# A nanobody against the acidic helical face of Colicin-D

An aspartate on a helix of Colicin-D, a bacterial protein, lay at the heart of this site, where all three complementarity-determining regions (CDRs) of the starting nanobody converged. All structures and effects on binding described here were computed, and none was measured.

Target sequence: MSMDLINLARRFSNSVVSAEAFADTYIAQWSNERDTDRLKHDETNISECASSIFVLADSFNPDANRRESELDEKHLKLEVQSTLRKFNLD

Starting nanobody: EVQLVESGGGVVQPGGSLRLSCAASGFTVSDYAMYWYRQAAGIERELIATIFRDGSTDYVDSVKGRFTISRDNSENTMYLQMNSLRAEDTGLYYCARRIRGSGGTFYWGQGTLVTVSS

Predicted complex (target, then binder):
């Protein structure tokens, strides 16, 4: 359920989970919900928020050799926090 | 190149145990989160267990307390210990590693078959 993804993002936003654990869990759960056709049951606001955060999580690279298009932990957290606020899901 | 090879599947009676192995090459297992998935006939592949880079683990409710994911960094291998097996655990078991920046795709092994029947 996408609300479970939002709650995971909230935990990351509040520093309850690490950036690596967040990204790894988020992407795996997103892919599972897509593959089991569960995403279509969510409200549009929640679905759009979860989709936006998926792009951020997918762009995260914890390694120092990351590309310019990739996010480090600090920027990932800022972008996730901003996205949650934009959709009134913080 | 990244390769994942599962082994250890077989036929087992209900209540029995199996240990699955996922031998990795092309990367170090301790540098990535790794996953076990299973696929029963007529059902989509489902995530069942995760081991994160820091060694912490996560499981779906249906396997909690019965399955244990682990790794041995010296052998570059991930394991799934399956205890108290049930008929509904029958399926093809895959290990996986996420491909960063791919839109949620994974490297997959070929799968190893687990059959729980009397």
């Amino acid at each position: 359920m996408s609300m479970d993804l939002i709650n995971l993002a909230r935990r990351f936003s509040n520093s309850v989970v690490s950036a690596e654990a967040f990204a790894d869990t988020y992407i795996a759960q997103w892919s599972n919900e897509r593959d089991t056709d569960r995403l279509k049951h969510d409200e549009t606001n929640i679905s759009e928020c979860a989709s936006s955060i998926f792009v951020l999580a997918d762009s995260f690279n914890p390694d120092a050799n990351r590309r310019e298009s990739e996010l480090d932990e600090k920027h990932l957290k800022l972008e996730v926090q901003s996205t949650l606020r934009k959709f009134n899901l913080d | 190149e990244v390769q994942l090879v599962e082994s250890g599947g077989g036929v087992v009676q209900p209540g029995g145990s199996l240990r699955l192995s996922c031998a990795a090459s092309g990367f170090t297992v301790s540098d990535y989160a790794m996953y076990w998935y299973r696929q029963a006939a007529g059902i989509e592949r489902e995530l069942i267990a995760t081991i994160f880079r820091d060694g912490s683990t996560d499981y779906v409710d249906s396997v909690k307390g019965r399955f244990t994911i682990s790794r041995d960094n010296s052998e570059n291998t991930m394991y799934l210990q399956m205890n108290s097996l049930r008929a509904e655990d029958t399926g093809l078991y895959y290990c996986a590693r996420r491909i960063r920046g791919s839109g949620g795709t994974f490297y997959w092994g070929q799968g190893t078959l687990v059959t729980v029947s009397s």

Numbering runs sequentially along each chain and follows no antibody scheme. The central aspartate, target Asp24, touched binder Ala33 and Phe52, formed a salt bridge with binder Arg98, and offered its backbone to binder Tyr35 for a hydrogen bond. The target's Glu20, Asp58 and Asp63 added further negative charge. Each mutant was compared with the parent sequence, meaning the best design at that point, and a mutation was carried forward only if it ranked higher.

## CDR3 beside target Asp58 and the adjoining loop

Gly101Tyr was expected to reduce affinity greatly. In the parent sequence, the backbone of binder Gly101 hydrogen-bonded to target Asp58, main chain to main chain. The tyrosine mutant could not be placed reliably on the target, perhaps because so close an approach left little room for a ring.

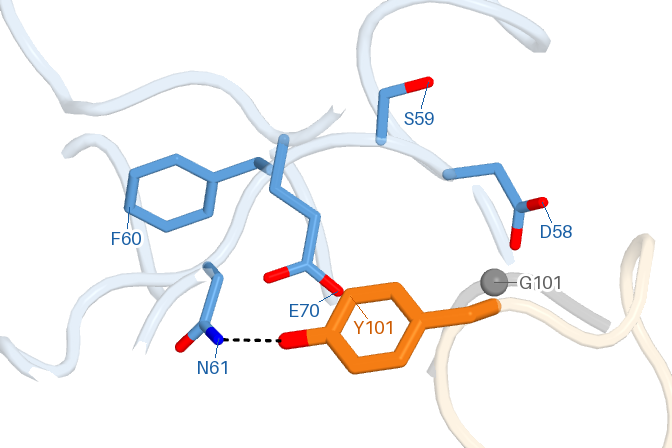
Gly101Tyr is shown near target Asp58, Ser59, Phe60 and Asn61, with the old side chain in gray, the new one in orange and target residues in blue. In every panel, a dashed line is a polar contact in that particular model; the text goes by what most predictions agree on, which may be fewer bonds.

Ser102Tyr ranked lower than the parent sequence. Binder Ser102 had also reached target Asp58 through its backbone, and the mutant's binding mode was uncertain. Tyrosine has the same backbone groups, so its bulk may have disturbed the turn that presented them.

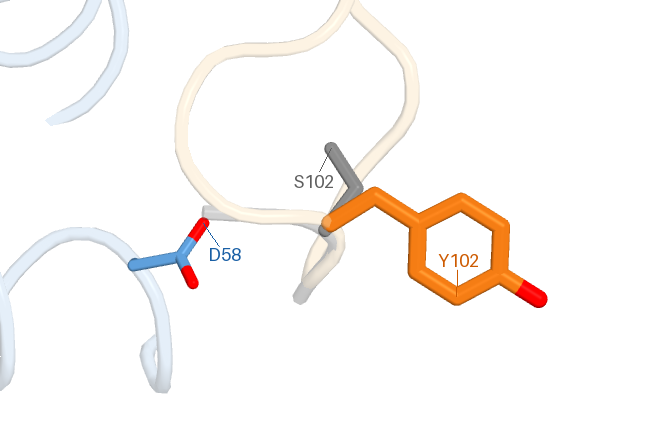
Ser102Tyr is shown beside target Asp58.

Arg100Tyr was predicted to be harmful. Binder Arg100 had rested against target Asn61 and formed a salt bridge with Asp63. No dependable structure emerged for the mutant, but a rigid, neutral ring plausibly suited this acidic loop less than a flexible cation did.

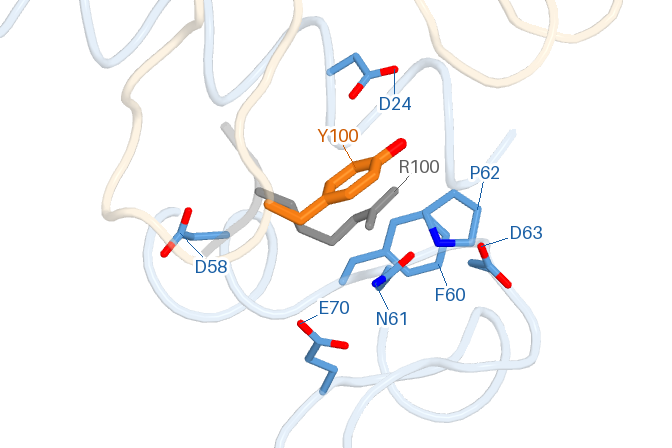
Arg100Tyr is shown with target Asp24, Asp58 and the loop from Phe60 to Asp63.

## CDR2 and CDR3 around the acidic patch

Arg53His was strongly disfavored by the calculation. From CDR2, binder Arg53 had linked target Glu20 on the helix and Asp63 in the loop through salt bridges. Histidine is shorter and mostly uncharged at neutral pH, so it probably could not span these carboxylates, although the mutant's own contacts remained unresolved.

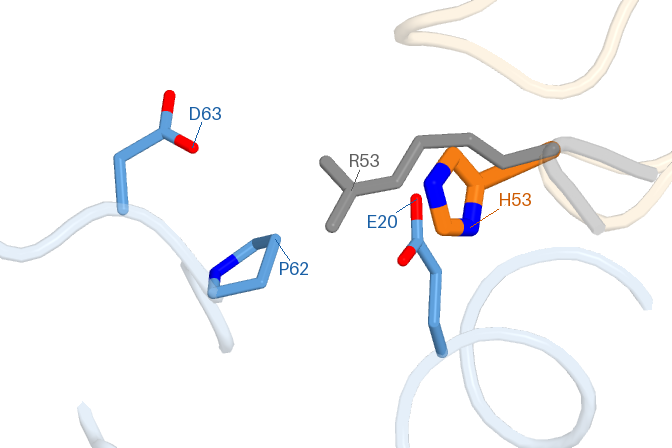
Arg53His is shown with target Glu20, Pro62 and Asp63.

Gly101Lys ranked far lower. A positive charge might seem a natural partner for target Asp58, which the glycine backbone had engaged, yet the complex lost its well-defined arrangement. Together with the tyrosine result, this suggested that the position needed glycine's small size or backbone freedom.

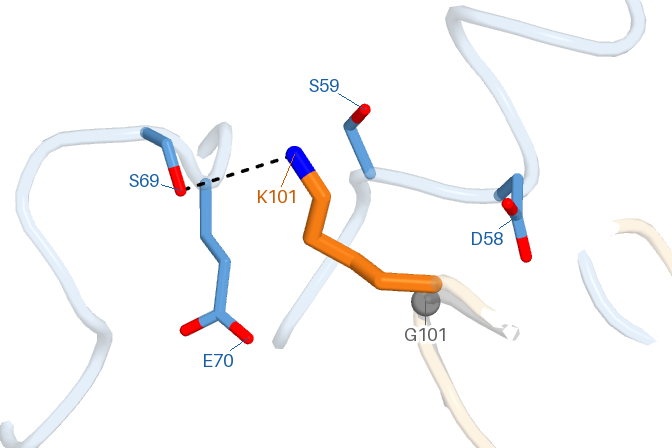
Gly101Lys is shown with target Asp58, Ser59, Ser69 and Glu70.

Asp54Thr was expected to enhance affinity, and it became part of the parent sequence. Neither residue at this CDR2 position touched the target consistently, so direct contacts did not explain the gain. One possibility was that removing a negative charge eased repulsion from the acidic surface.

Elsewhere, the binder's framework became more involved: Tyr37 settled against target Asn32, the Arg45 backbone hydrogen-bonded to that same residue, and Glu44 formed a salt bridge with target Arg38. Binder Gly101 lost backbone hydrogen bonding to target Asp58.

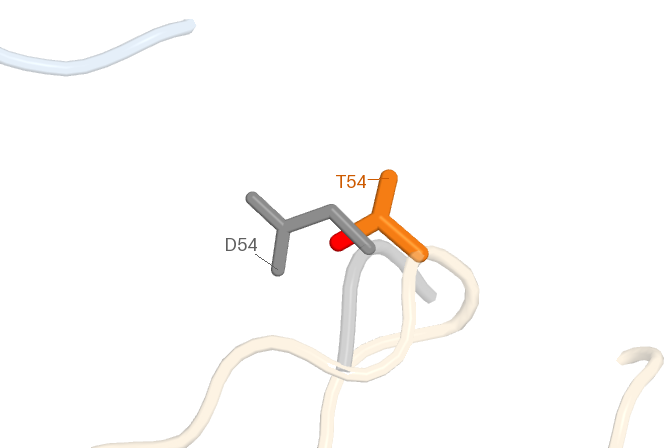
Asp54Thr is shown with no target residue near enough to be drawn.

## The CDR3 turn

Arg100Pro, made in the parent sequence now carrying Thr54, was predicted to be very harmful. The arginine had still met target Asn61 and Asp63, whereas the proline mutant had no clear placement. Proline removes the charge and restricts the backbone, and either effect could have mattered.

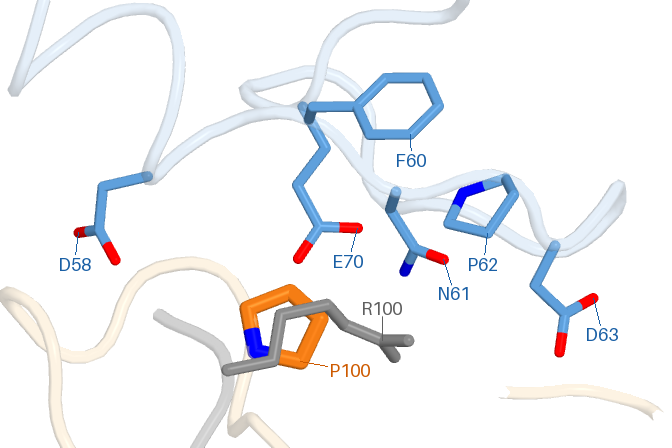
Arg100Pro is shown with target Asp58, Glu70 and the loop from Phe60 to Asp63.

Gly101Lys, repeated in this background, again ranked far lower. By then binder Gly101 only grazed target Asp58, yet replacing it still left the complex poorly defined. The glycine's value therefore seemed to lie more in the loop shape it allowed than in its own contact.

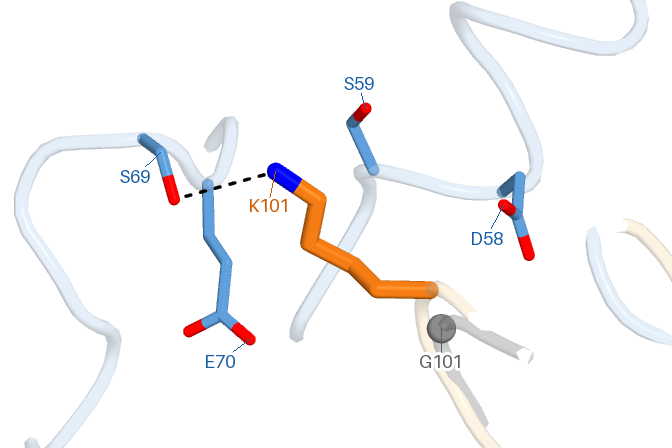
Gly101Lys is shown near target Asp58 and Ser59, along with Ser69 and Glu70.

Arg100Lys was predicted to be harmless, ranking about level with the parent sequence, which kept its arginine. The lysine gave up the contacts with target Asn61 and Asp63 and formed no lasting replacements. That particular salt bridge thus appeared dispensable, and a flexible positive side chain near the acidic loop may have been enough.

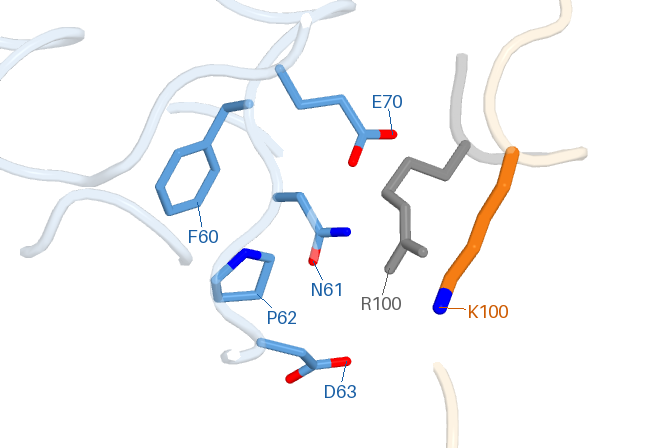
Arg100Lys is shown with target Phe60, Asn61, Pro62, Asp63 and Glu70.

Arg100Tyr, this time alongside Thr54, was expected to reduce affinity sharply. It removed the arginine that met target Asn61 and Asp63, and gave no trustworthy binding geometry. Of the replacements tried here, only lysine kept the charge and only lysine was tolerated, which supported an electrostatic reading.

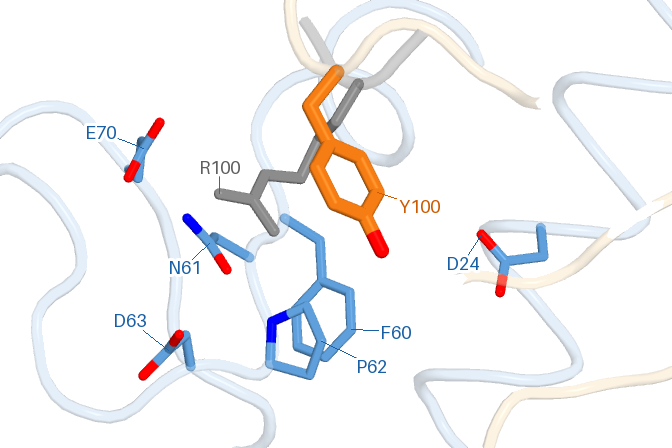
Arg100Tyr is shown with target Asp24, Asn61, Pro62 and Asp63.

Gly103Glu was heavily disfavored by the calculation. The backbone of binder Gly103 had hydrogen-bonded to target Arg34 and Asp58. The mutant's contacts could not be established, but glutamate would have brought both bulk and a like charge close to Asp58.

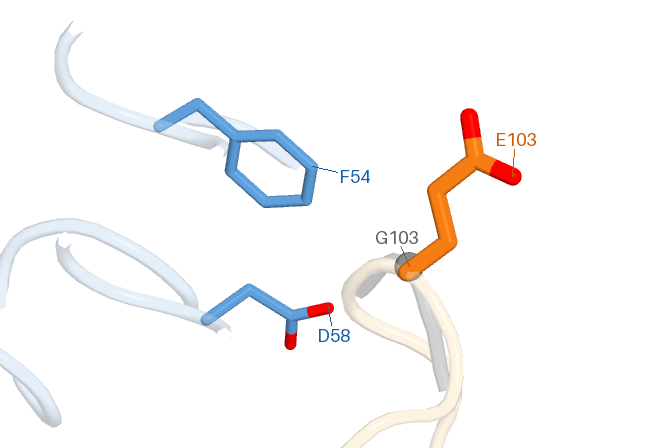
Gly103Glu is shown with target Phe54 and Asp58.

## Along the target helix bearing Glu20 and Asp24

Arg53Ile ranked far below the parent sequence. A branched hydrocarbon could not reproduce the arginine's salt bridges to target Glu20 and Asp63, and the modelled complex became unreliable. As with histidine, the likely loss was a long, positively charged side chain.

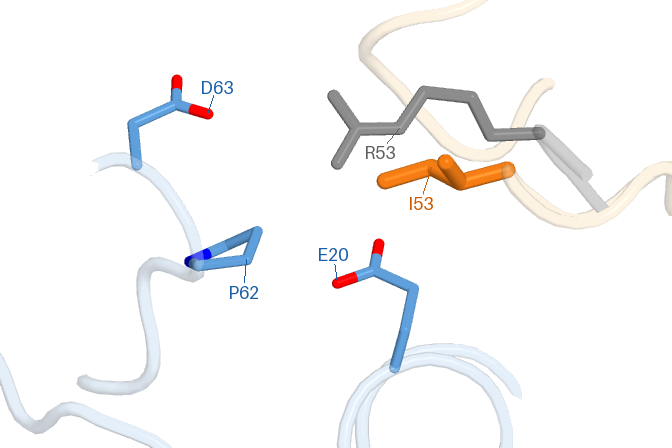
Arg53Ile is shown beside target Glu20, Pro62 and Asp63.

Thr105Ser was predicted to be very harmful. Binder Thr105 had made no persistent contact with the target and the mutant had no settled position, so contacts offered no explanation. Threonine's extra methyl group may have helped to hold CDR3 in shape.

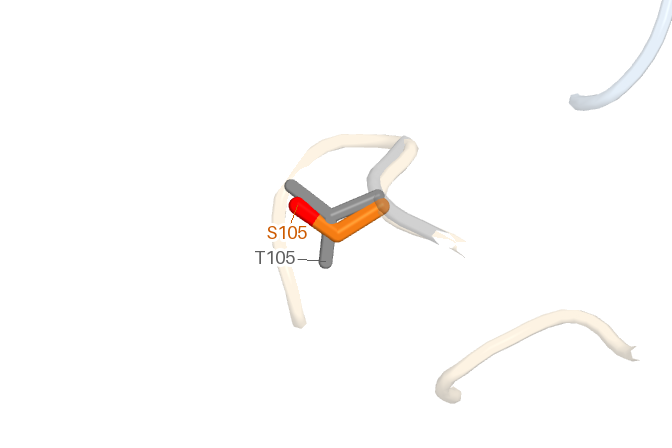
Thr105Ser is shown without target residues, as none lay close enough.

Phe106Arg was expected to reduce affinity substantially. The ring of binder Phe106 had covered target Ala28, a small nonpolar spot on the helix, while the arginine mutant could not be positioned with confidence. Even on an acidic target, this spot apparently called for a hydrophobic partner.

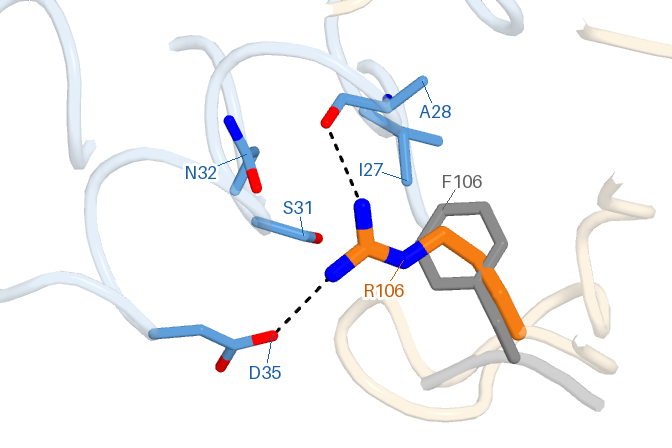
Phe106Arg is shown with target Ile27, Ala28, Ser31, Asn32 and Asp35.

Ala33Val, in CDR1, ranked much lower. The alanine's methyl group had sat directly against target Asp24. Valine's branches may have crowded this central contact, though the mutant's structure was too uncertain to show a clash.

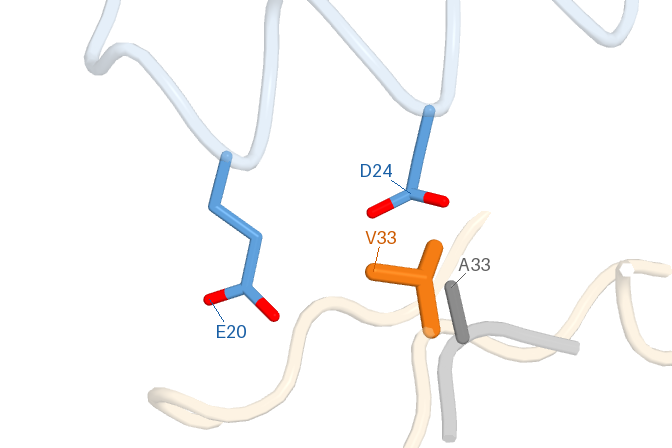
Ala33Val is shown with target Glu20 and Asp24.

Arg98Met was favored by the calculation and was kept. Binder Arg98 had formed a salt bridge with target Asp24 and leaned on Ile27, and methionine lay against both without a charge. Binder Arg100 took up a salt bridge with Asp24 and shifted its packing from target Asn61 to Pro62. In the framework, binder Arg45 gained a backbone hydrogen bond to target Arg38 and lost a salt bridge with Asp35.

A reasonable inference was that methionine suited the nonpolar Ile27, while a neighboring arginine supplied the charge that Asp24 would otherwise have lost.

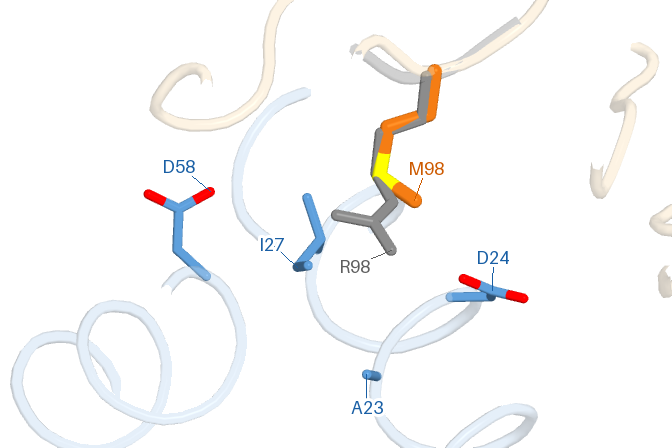
Arg98Met is shown with target Ala23, Asp24, Ile27 and Asp58.

## The interface as a whole

The best design was Asp54Thr/Arg98Met. It ranked far higher than the starting nanobody, and its interface was predicted with confidence.

Final nanobody: EVQLVESGGGVVQPGGSLRLSCAASGFTVSDYAMYWYRQAAGIERELIATIFRTGSTDYVDSVKGRFTISRDNSENTMYLQMNSLRAEDTGLYYCARMIRGSGGTFYWGQGTLVTVSS

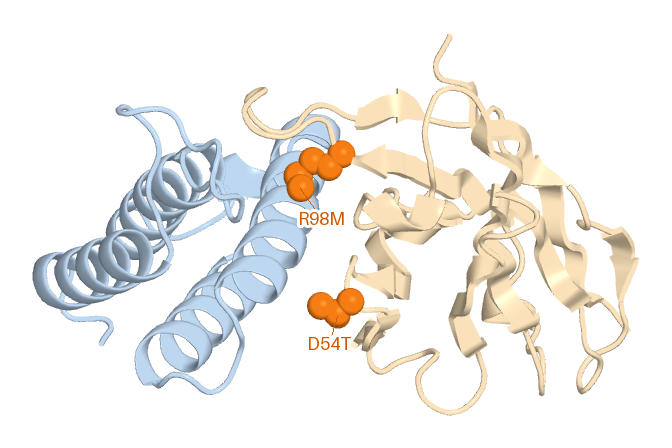
The final complex is shown with the target in pale blue, the binder in pale orange and the Asp54Thr/Arg98Met side chains as orange spheres.

The predictions favored positive charge at particular binder positions: Arg53 between target Glu20 and Asp63, and a cation at position 100, where arginine finally paired with target Asp24. Lysine was tolerated at 100, but was tested only while Arg98 was present. Along the target helix, they favored nonpolar side chains of suitable size, with Ala33 against Asp24, Met98 against Asp24 and Ile27, and Phe106 over Ala28. Binder Tyr35, Tyr37, Glu44, Arg45 and Phe52 also contacted the target but were never varied.

Near target Arg34 and Asp58, the predictions favored a glycine-rich CDR3 turn that bonded through its backbone. Just outside the contact surface, they preferred threonine to aspartate at binder position 54 and to serine at 105. The binder changes to avoid were added bulk at 33 or 101 to 103, loss of the positive side chain at 53 or 100, and arginine in place of the ring at 106.